A proline sits in a loop at the edge of our site, between a glycine and an aspartate, with a run of strands alongside. It belongs to today's target, a DUF5666 domain-containing protein from Trebonia sp., possibly just one domain of it.

Here is the target: TGPGRGQAIRLEMGGKVTAVSATSITVAGPDHQVTAVVTSATKVSGRVSGIRGVKTGDLVSVQATGTGGELTATAIQDPASLP

And here is our starting antibody Fv: VH: EVQLQQSGPELVKPGASVKMSCKASGYTFDLTYMHWVKQKPGQGLEWIGYILAGLGKTKYNEKFKGKATLTSDKSSSTAYMELSSLTSEDSAVYYCARGFLMAYWGQGTLVTVSA VL: DIVMTQSPATLSVTPGDRVSLSCRASQSIDAWLHWYRQKSHESPRLLIKYASYRESGIPSRFSGSGSGSDFTLSINSVEPEDVGVYYCQNYYSGTVTFGSGTKLEIK

This is the structural model for those sequences.
């Protein structure tokens, strides 16, 4: 058991997008991977706006919150600088 | 806005240990990186390692394994670094830097190791 | 381990000059490359992230380019406040590495 059992956690992480859809994003950092739910409240910024502009291969930073293992993205910054 | 306040300067003898702190205030992320960086006078930046605040997970530059120990206290939003078996080579300014991208830096803690 | 080589070591310029600072990685790091400036007696400040994306609050005269192993920070019209040491940094394979720095001075 780790932190966040029965408590909300807040995550900030960066990495390469390995999967993305209208409702989900998976980001692989150098030494770990995170999947977060994307909602209408998720702010997407950088060189793109909106989740539709985020592509696999993009390098992003992600802020997310969650309880008990499911993370919801609150912000995604996408410089759109690499495939 | 995140602000990082580091503990004050330390004057210590060879062979001793020192523990310094880095307190985050303002909006902070419970699970995010706190990096530590060494800078000897007039020299460049050298990464020591990080702790993932809230989880207590650490990663170290191999050069600093056994020299530096990183810990944190989530309830006070404070990260700590302890340097052991001090020598003159450890005299430096030590910075904490928060976030995956090191966007927020503390003001540095000067450690002077003097006989 | 990734070695970051910065050149030149020192760059002396006149205000208004356009300058370029080089950072070369010993292997491909995609765009996992960030630039910082450290003014005398201050902490480093993030300028450019992911090779080319300017951090909030950084003047538009700063720009970054490159990918893979060859990266450039450009200042299109140097101002006296730009004096300092510029570091490139990568976070690839879980290890953070800083370059040796380029000192920018005003003549």
């Amino acid at each position: 058991t780790g932190p966040g059992r029965g408590q909300a956690i807040r995550l900030e992480m960066g990495g390469k997008v390995t999967a993305v859809s209208a409702t989900s994003i998976t980001v692989a950092g150098p030494d770990h991977q995170v999947t977060a739910v994307v909602t209408s409240a998720t702010k997407v910024s950088g060189r793109v706006s909106g989740i539709r502009g985020v592509k696999t291969g993009d390098l992003v930073s992600v802020q997310a919150t969650g309880t008990g293992g499911e993370l919801t993205a609150t912000a995604i910054q996408d410089p759109a600088s690499l495939p | 806005e995140v602000q990082l306040q580091q503990s004050g300067p330390e004057l210590v003898k060879p062979g001793a240990s020192v523990k310094m702190s880095c307190k985050a205030s303002g909006y902070t992320f419970d699970l995010t990186y706190m990096h530590w960086v060494k800078q000897k006078p007039g020299q460049g930046l050298e990464w020591i390692g990080y702790i993932l605040a809230g989880l207590g997970k650490t990663k170290y530059n191999e050069k600093f394994k056994g020299k530096a120990t990183l810990t944190s206290d989530k309830s006070s939003s404070t990260a700590y670094m302890e340097l052991s078996s001090l020598t003159s080579e450890d005299s430096a300014v030590y910075y904490c830097a928060r976030g995956f991208l090191m966007a927020y830096w503390g003001q540095g803690t000067l450690v002077t190791v003097s006989a | 381990d990734i070695v970051m080589t910065q050149s030149p070591a020192t760059l002396s310029v006149t205000p208004g000059d356009r300058v370029s600072l080089s950072c070369r990685a010993s292997q491909s790091i995609d765009a996992w490359l960030h630039w910082y400036r450290q003014k005398s007696h201050e902490s480093p400040r993030l300028l450019i992230k992911y090779a080319s994306y300017r951090e909030s609050g950084i003047p538009s005269r700063f720009s970054g380019s490159g990918s893979g192993s060859d990266f450039t920070l450009s200042i299109n019209s140097v101002e006296p406040e730009d004096v300092g040491v510029y570091y490139c940094q990568n976070y690839y394979s879980g290890t953070v590495t800083f370059g040796s720095g380029t000192k920018l001075e005003i003549k």

Every structure and binding effect I describe is inferred by computation, not observed. Binder residues carry HC or LC for heavy or light chain, numbered sequentially along each; unlabelled residues are the target's. Each step modifies the best design so far, the parent.

We begin with HC L101F, in CDR-H3, where the leucine only grazes Glu12. The predicted outcome is an improvement. The phenylalanine rests against Ser61, while LC Trp32 and LC Tyr50 pick up contacts, so the larger ring probably fills space and settles its neighbours. This becomes the parent.

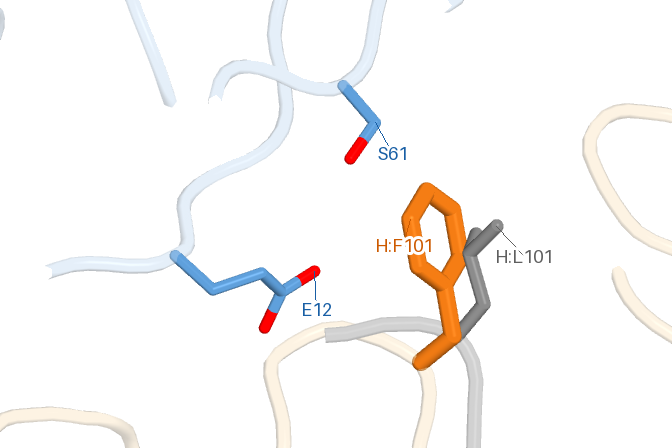
HC L101F beside Glu12 and Ser61, with the old side chain gray, the new one orange and target residues blue. Here and below, any dashes link polar atoms that lie close in one sampled model; the description keeps to bonds found in a majority of the models.

Next is LC Y53E, replacing a CDR-L2 tyrosine that lies across Gln77, Pro79 and Leu82. It is a predicted loss for binding. Glutamate keeps only Pro79, and hydrogen bonds from HC Phe100 and LC Lys49 disappear. This patch seems to prefer a broad ring.

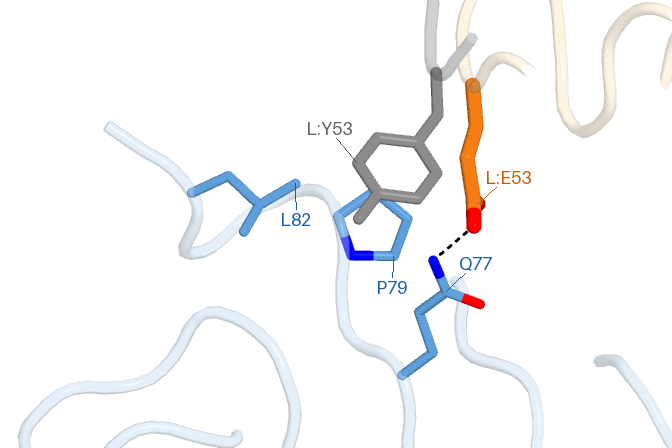
LC Y53E with Gln77, Pro79 and Leu82.

Now take HC Y33R + LC Y91T. HC Tyr33 touches His32; LC Tyr91, in CDR-L3, covers Pro30, our opening proline, and hydrogen-bonds to Asp31. This variant should bind less avidly than the parent. Arginine forms a salt bridge with Asp31, but HC Lys59 loses its own, and threonine falls short of the target. We may have traded one bridge for another while surrendering a ring.

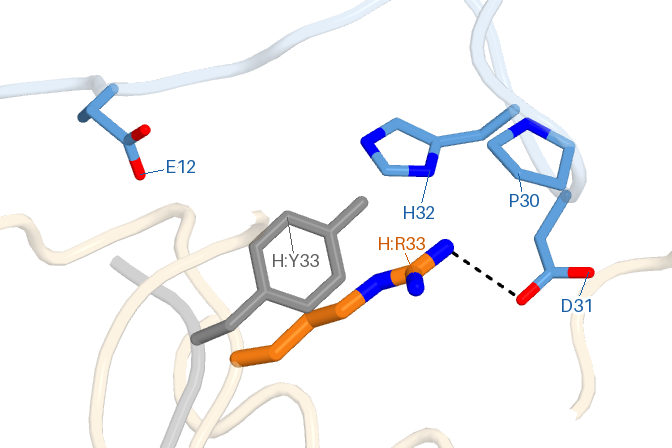
HC Y33R with Glu12, Pro30, Asp31 and His32.

Then comes HC L31M + HC F101S + LC W32F + LC Y50A. HC Leu31 pairs its backbone with Arg10, HC Phe101 meets Ser61, LC Trp32 spans Gly15, Gly29, Pro30 and Leu59, and LC Tyr50 contacts Gly15, Leu59, Val60 and Pro79. With these changes, modelled binding weakens. The pose shifts, and methionine adds contacts, but serine loses touch, phenylalanine keeps only Leu59 and alanine only Pro79. Shrinking the aromatics together is the likely cost.

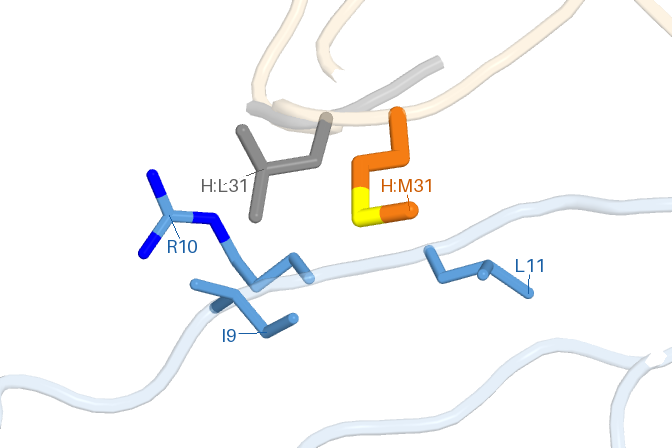
HC L31M with Ile9, Arg10 and Leu11.

HC L52V shortens a CDR-H2 leucine that brushes His32. Predicted affinity goes down. Valine makes no lasting contact, so that light touch may matter, though the contacts explain little here.

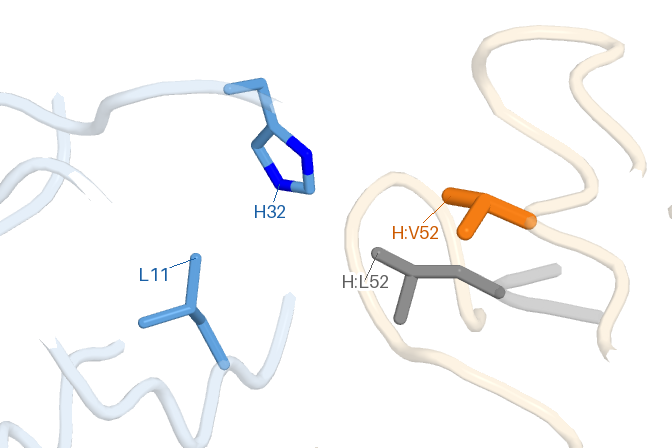
HC L52V with Leu11 and His32.

In HC Y50R + LC D30E, the tyrosine starts out hydrogen-bonded to Asp31, and the aspartate salt-bridged to Lys16. The computed verdict is no real departure from the parent, which we keep. Glutamate preserves its bridge, and arginine pairs with Asp31 as HC Lys59 lets go. Asp31 again appears to swap partners.

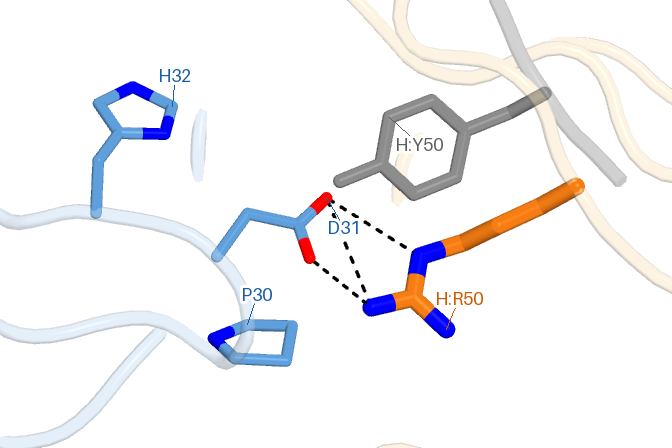
HC Y50R with Pro30, Asp31 and His32.

Consider HC Y33R + HC F101L + LC Y91T + LC Y92S. The old residues touch, respectively, His32, Ser61, Pro30 with Asp31, and, faintly, Pro30. The predicted outcome for engagement is a large loss. Arginine reaches Asp31, but both light-chain replacements lose contact, leucine merely skims Glu12, and CDR-H1 loosens around Arg10. Undoing our earlier gain plausibly compounds the loss of the rings.

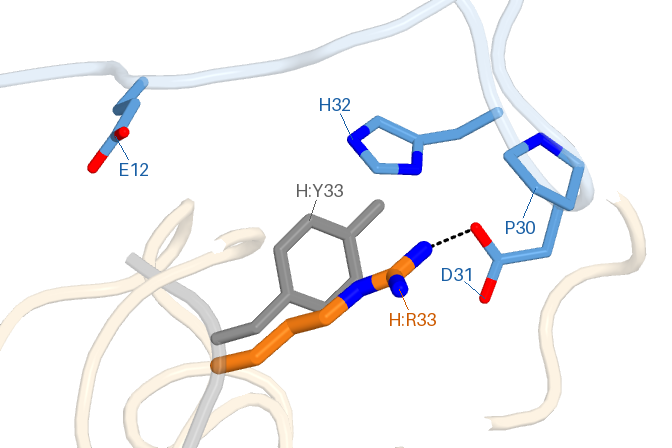
HC Y33R with Glu12, Pro30, Asp31 and His32.

HC T28R alters a CDR-H1 threonine that just reaches Arg10. This is a modelled loss for binding. Arginine lies against Gln7, and the backbone bond from HC Phe100 to Glu12 goes. Positive charge near Arg10 may be unwelcome, but that is conjecture.

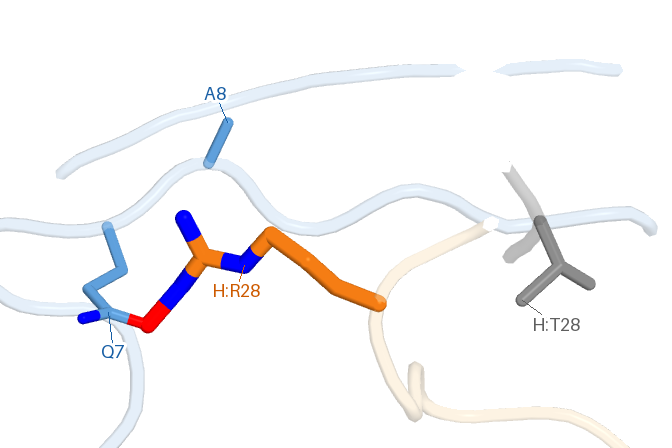
HC T28R with Gln7 and Ala8, the old binder laid onto the new pose.

We turn to HC Y33W + LC Y53I, replacing the tyrosine at His32 and the one across Gln77, Pro79 and Leu82. We expect less avid binding than the parent's. Tryptophan finds Met13, isoleucine retains only Pro79, and HC Lys59 and HC Phe100 lose polar links. Either change could be responsible, though isoleucine's reduced coverage resembles glutamate's.

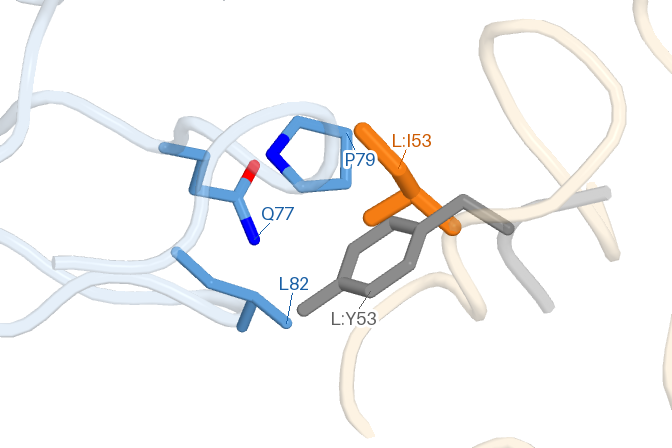
LC Y53I with Gln77, Pro79 and Leu82.

Next, HC F100M + LC K49Q + LC Y50F + LC Y53V. HC Phe100 lies over Gly14 and Pro30, its backbone bonded to Glu12. Framework LC Lys49 bonds to Gln77, LC Tyr50 to the Gly15 and Val60 backbones, and LC Tyr53 covers the Pro79 patch. With this set, predicted binding weakens. Methionine keeps only Gly14, glutamine nothing, phenylalanine Leu59 and valine Pro79. Lost hydrogen bonds and lost surface probably both contribute.

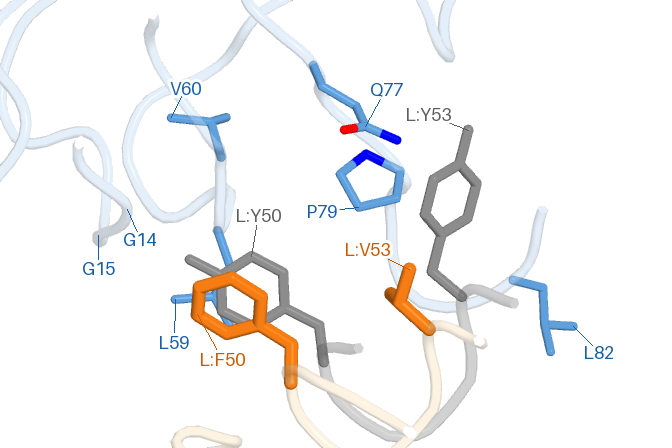
LC Y50F + LC Y53V with Gly15, Leu59, Val60, Gln77, Pro79 and Leu82.

LC Y92D replaces a tyrosine at the fringe of Pro30. Predicted affinity falls. Aspartate holds no contact, and LC Trp32 slips off Gly29, suggesting that the tyrosine supports that neighbouring ring.

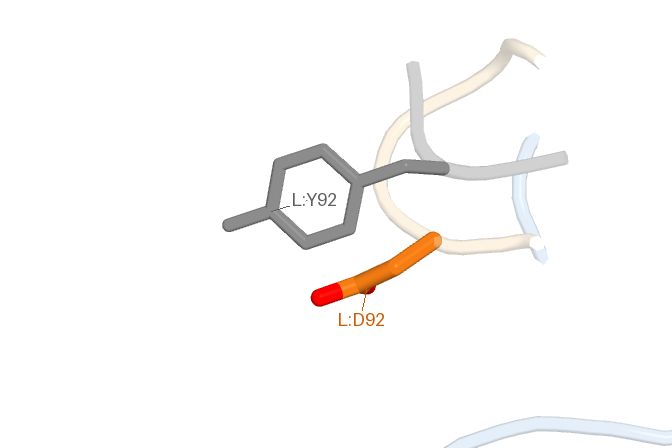
LC Y92D, with no target residue close enough to draw.

Now HC Y33Q + HC A103Q: the tyrosine touches His32, and the CDR-H3 alanine has no regular partner. The computed verdict is an improvement, and we carry both forward. The glutamines only brush the target, at Asp31 and His32 and at Glu12, respectively. HC Tyr50 closes on Asp31 and HC Asp30 on Arg10, although other CDR-H1 contacts go. These mixed shifts don't clearly explain the gain.

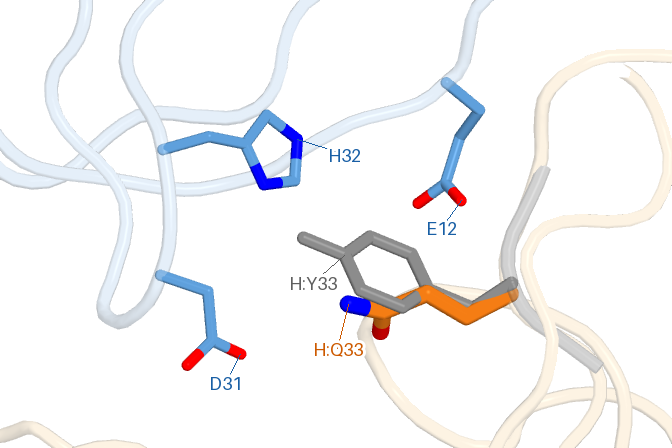
HC Y33Q with Glu12, Asp31 and His32.

Then we have HC D30Q + HC Q103D + LC D30K + LC S52N. HC Asp30 rests against Arg10, HC Gln103 grazes Glu12, LC Asp30 pairs with Lys16, and LC Ser52 is free. The predicted outcome is a large loss. The pose moves, the replacements make faint contact at most, and HC Leu31 loses its backbone pairing. Lysine near Lys16 and aspartate near Glu12 suggest repulsion, though neither is tested alone.

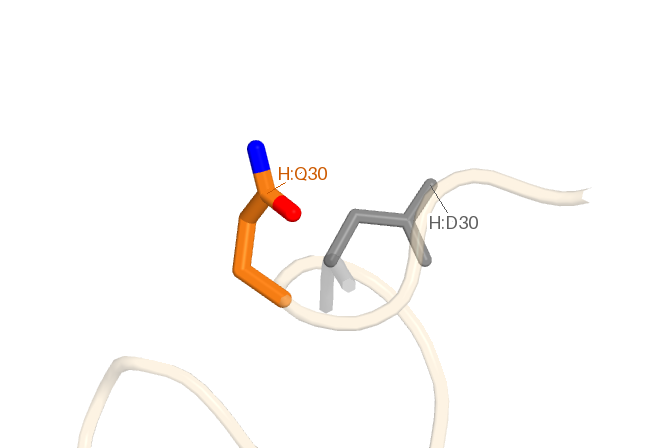
HC D30Q, the old binder laid onto the new pose, with no target residue close enough to draw.

In HC L31M + HC Y50N, the leucine lies against Ile9 and Leu11 and pairs with the Arg10 and Glu12 backbones, while the tyrosine holds Asp31. Together they are a predicted loss for binding. Methionine keeps everything but the Glu12 bond; asparagine misses Asp31, and HC Lys59 releases it too. Neglecting Asp31 is a plausible cause.

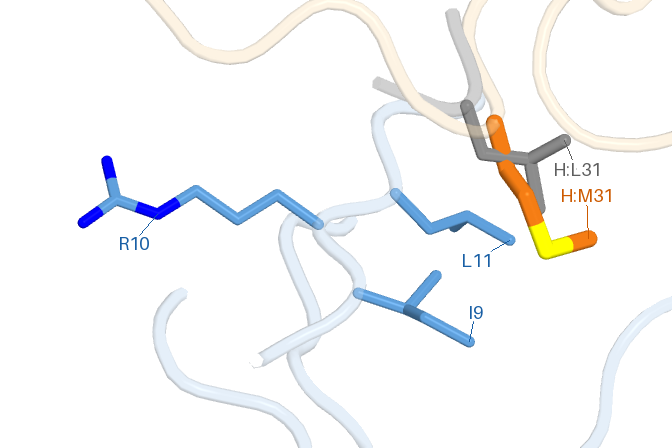
HC L31M with Ile9, Arg10 and Leu11.

LC W32F, by itself, alters the CDR-L1 tryptophan spanning Gly15, Gly29, Pro30 and Leu59. This binder should hold the target less avidly than the parent. Phenylalanine keeps Gly15 and Leu59 but leaves the proline loop, and HC Leu31 loses its Glu12 bond. Glycines expose flat backbone, which the wider indole probably covers better.

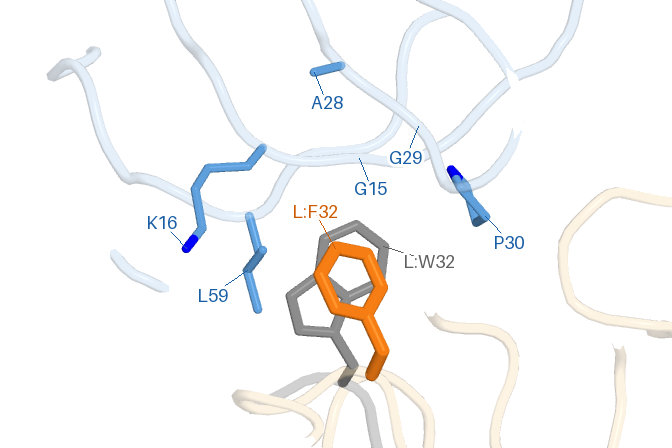
LC W32F with Gly15, Gly29, Pro30 and Leu59.

Take HC T32I + LC D30E + LC A31G + LC V96I. The threonine skims Glu12, the aspartate bridges to Lys16, the alanine brushes Leu59, and the valine is out of contact. With these changes, modelled binding improves, giving a new parent. HC Ile32 presses against Glu12 and HC Phe29 gains Ile9, although HC Arg98 comes near the like-charged Arg10. The light-chain positions keep their roles. Closer CDR-H1 packing may be the reason, but no change is isolated.

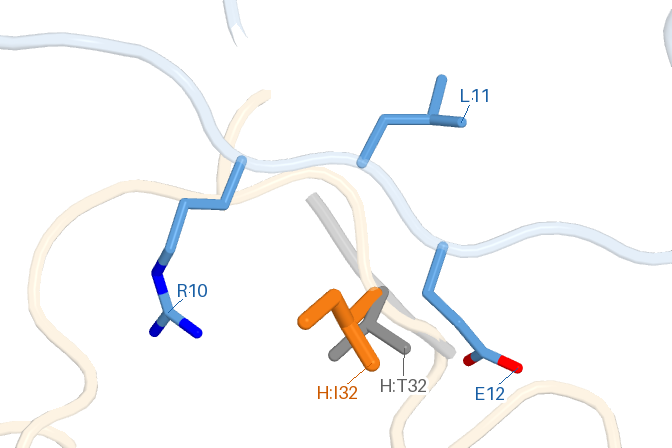
HC T32I with Arg10, Leu11 and Glu12.

LC Y91L replaces the tyrosine that covers Pro30 and bonds to Asp31. Predicted affinity goes down sharply. Leucine hardly reaches Pro30 and cannot make that hydrogen bond, and HC Tyr50 eases away from Asp31, although HC Gln103 gains a bond to Glu12. Hydrophobicity alone seems insufficient.

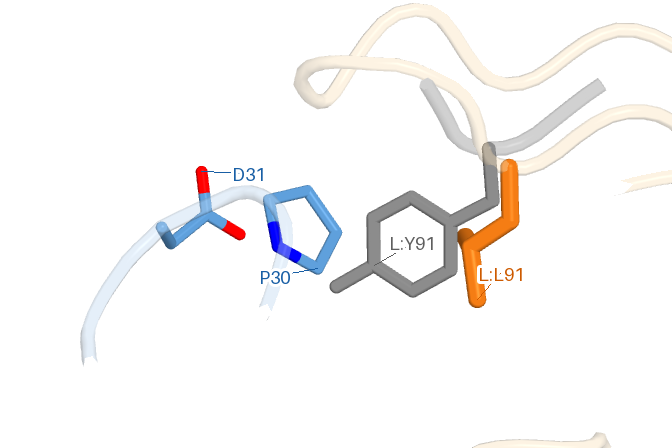
LC Y91L with Pro30 and Asp31.

LC Y91D changes that same tyrosine at Pro30 and Asp31. The computed verdict is a steep decline from the parent. Aspartate only grazes Pro30 and brings negative charge near Asp31. Since leucine fares poorly too, the likelier common cause is losing the ring and its hydroxyl.

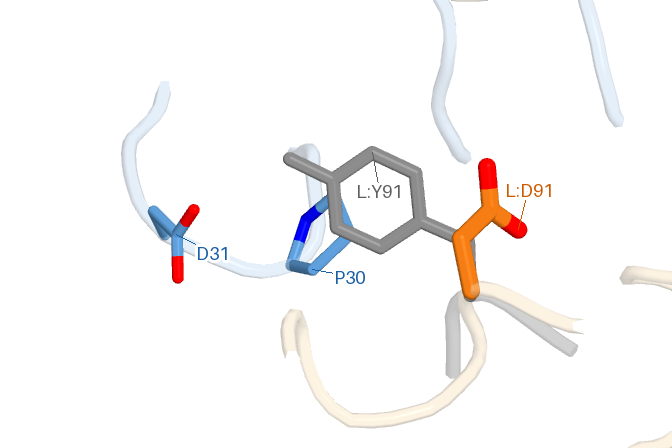
LC Y91D with Pro30 and Asp31.

Our best design therefore carries HC T32I + HC Y33Q + HC L101F + HC A103Q + LC D30E + LC A31G + LC V96I. It is predicted to bind far better than the start, with a confidently modelled interface.

Here is its sequence: VH: EVQLQQSGPELVKPGASVKMSCKASGYTFDLIQMHWVKQKPGQGLEWIGYILAGLGKTKYNEKFKGKATLTSDKSSSTAYMELSSLTSEDSAVYYCARGFFMQYWGQGTLVTVSA VL: DIVMTQSPATLSVTPGDRVSLSCRASQSIEGWLHWYRQKSHESPRLLIKYASYRESGIPSRFSGSGSGSDFTLSINSVEPEDVGVYYCQNYYSGTITFGSGTKLEIK

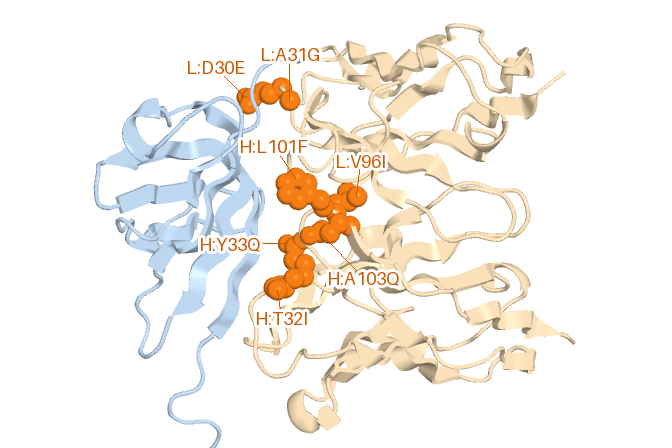
The whole final complex, target pale blue and binder pale orange, with side chains that differ from the start as orange spheres.

So what does this target want? The predictions favor aromatic coverage: tyrosine at LC 91 for Pro30 and Asp31, tryptophan at LC 32 over the glycines and Leu59, tyrosine at LC 53 along Pro79, and phenylalanine at HC 101 against Ser61. LC Tyr50 and HC Phe100 also appear to carry the interface, though they were only changed in groups.

Around those rings, the models favor backbone pairing from HC Leu31 to Arg10 and Glu12, acids at HC 30 and LC 30 facing Arg10 and Lys16, and partners for Asp31 such as HC Tyr50 and HC Lys59. They argue against shrinking the contact rings, trimming fringe residues such as HC Leu52 and LC Tyr92, placing like charges together, or counting on a new salt bridge that merely replaces an old one.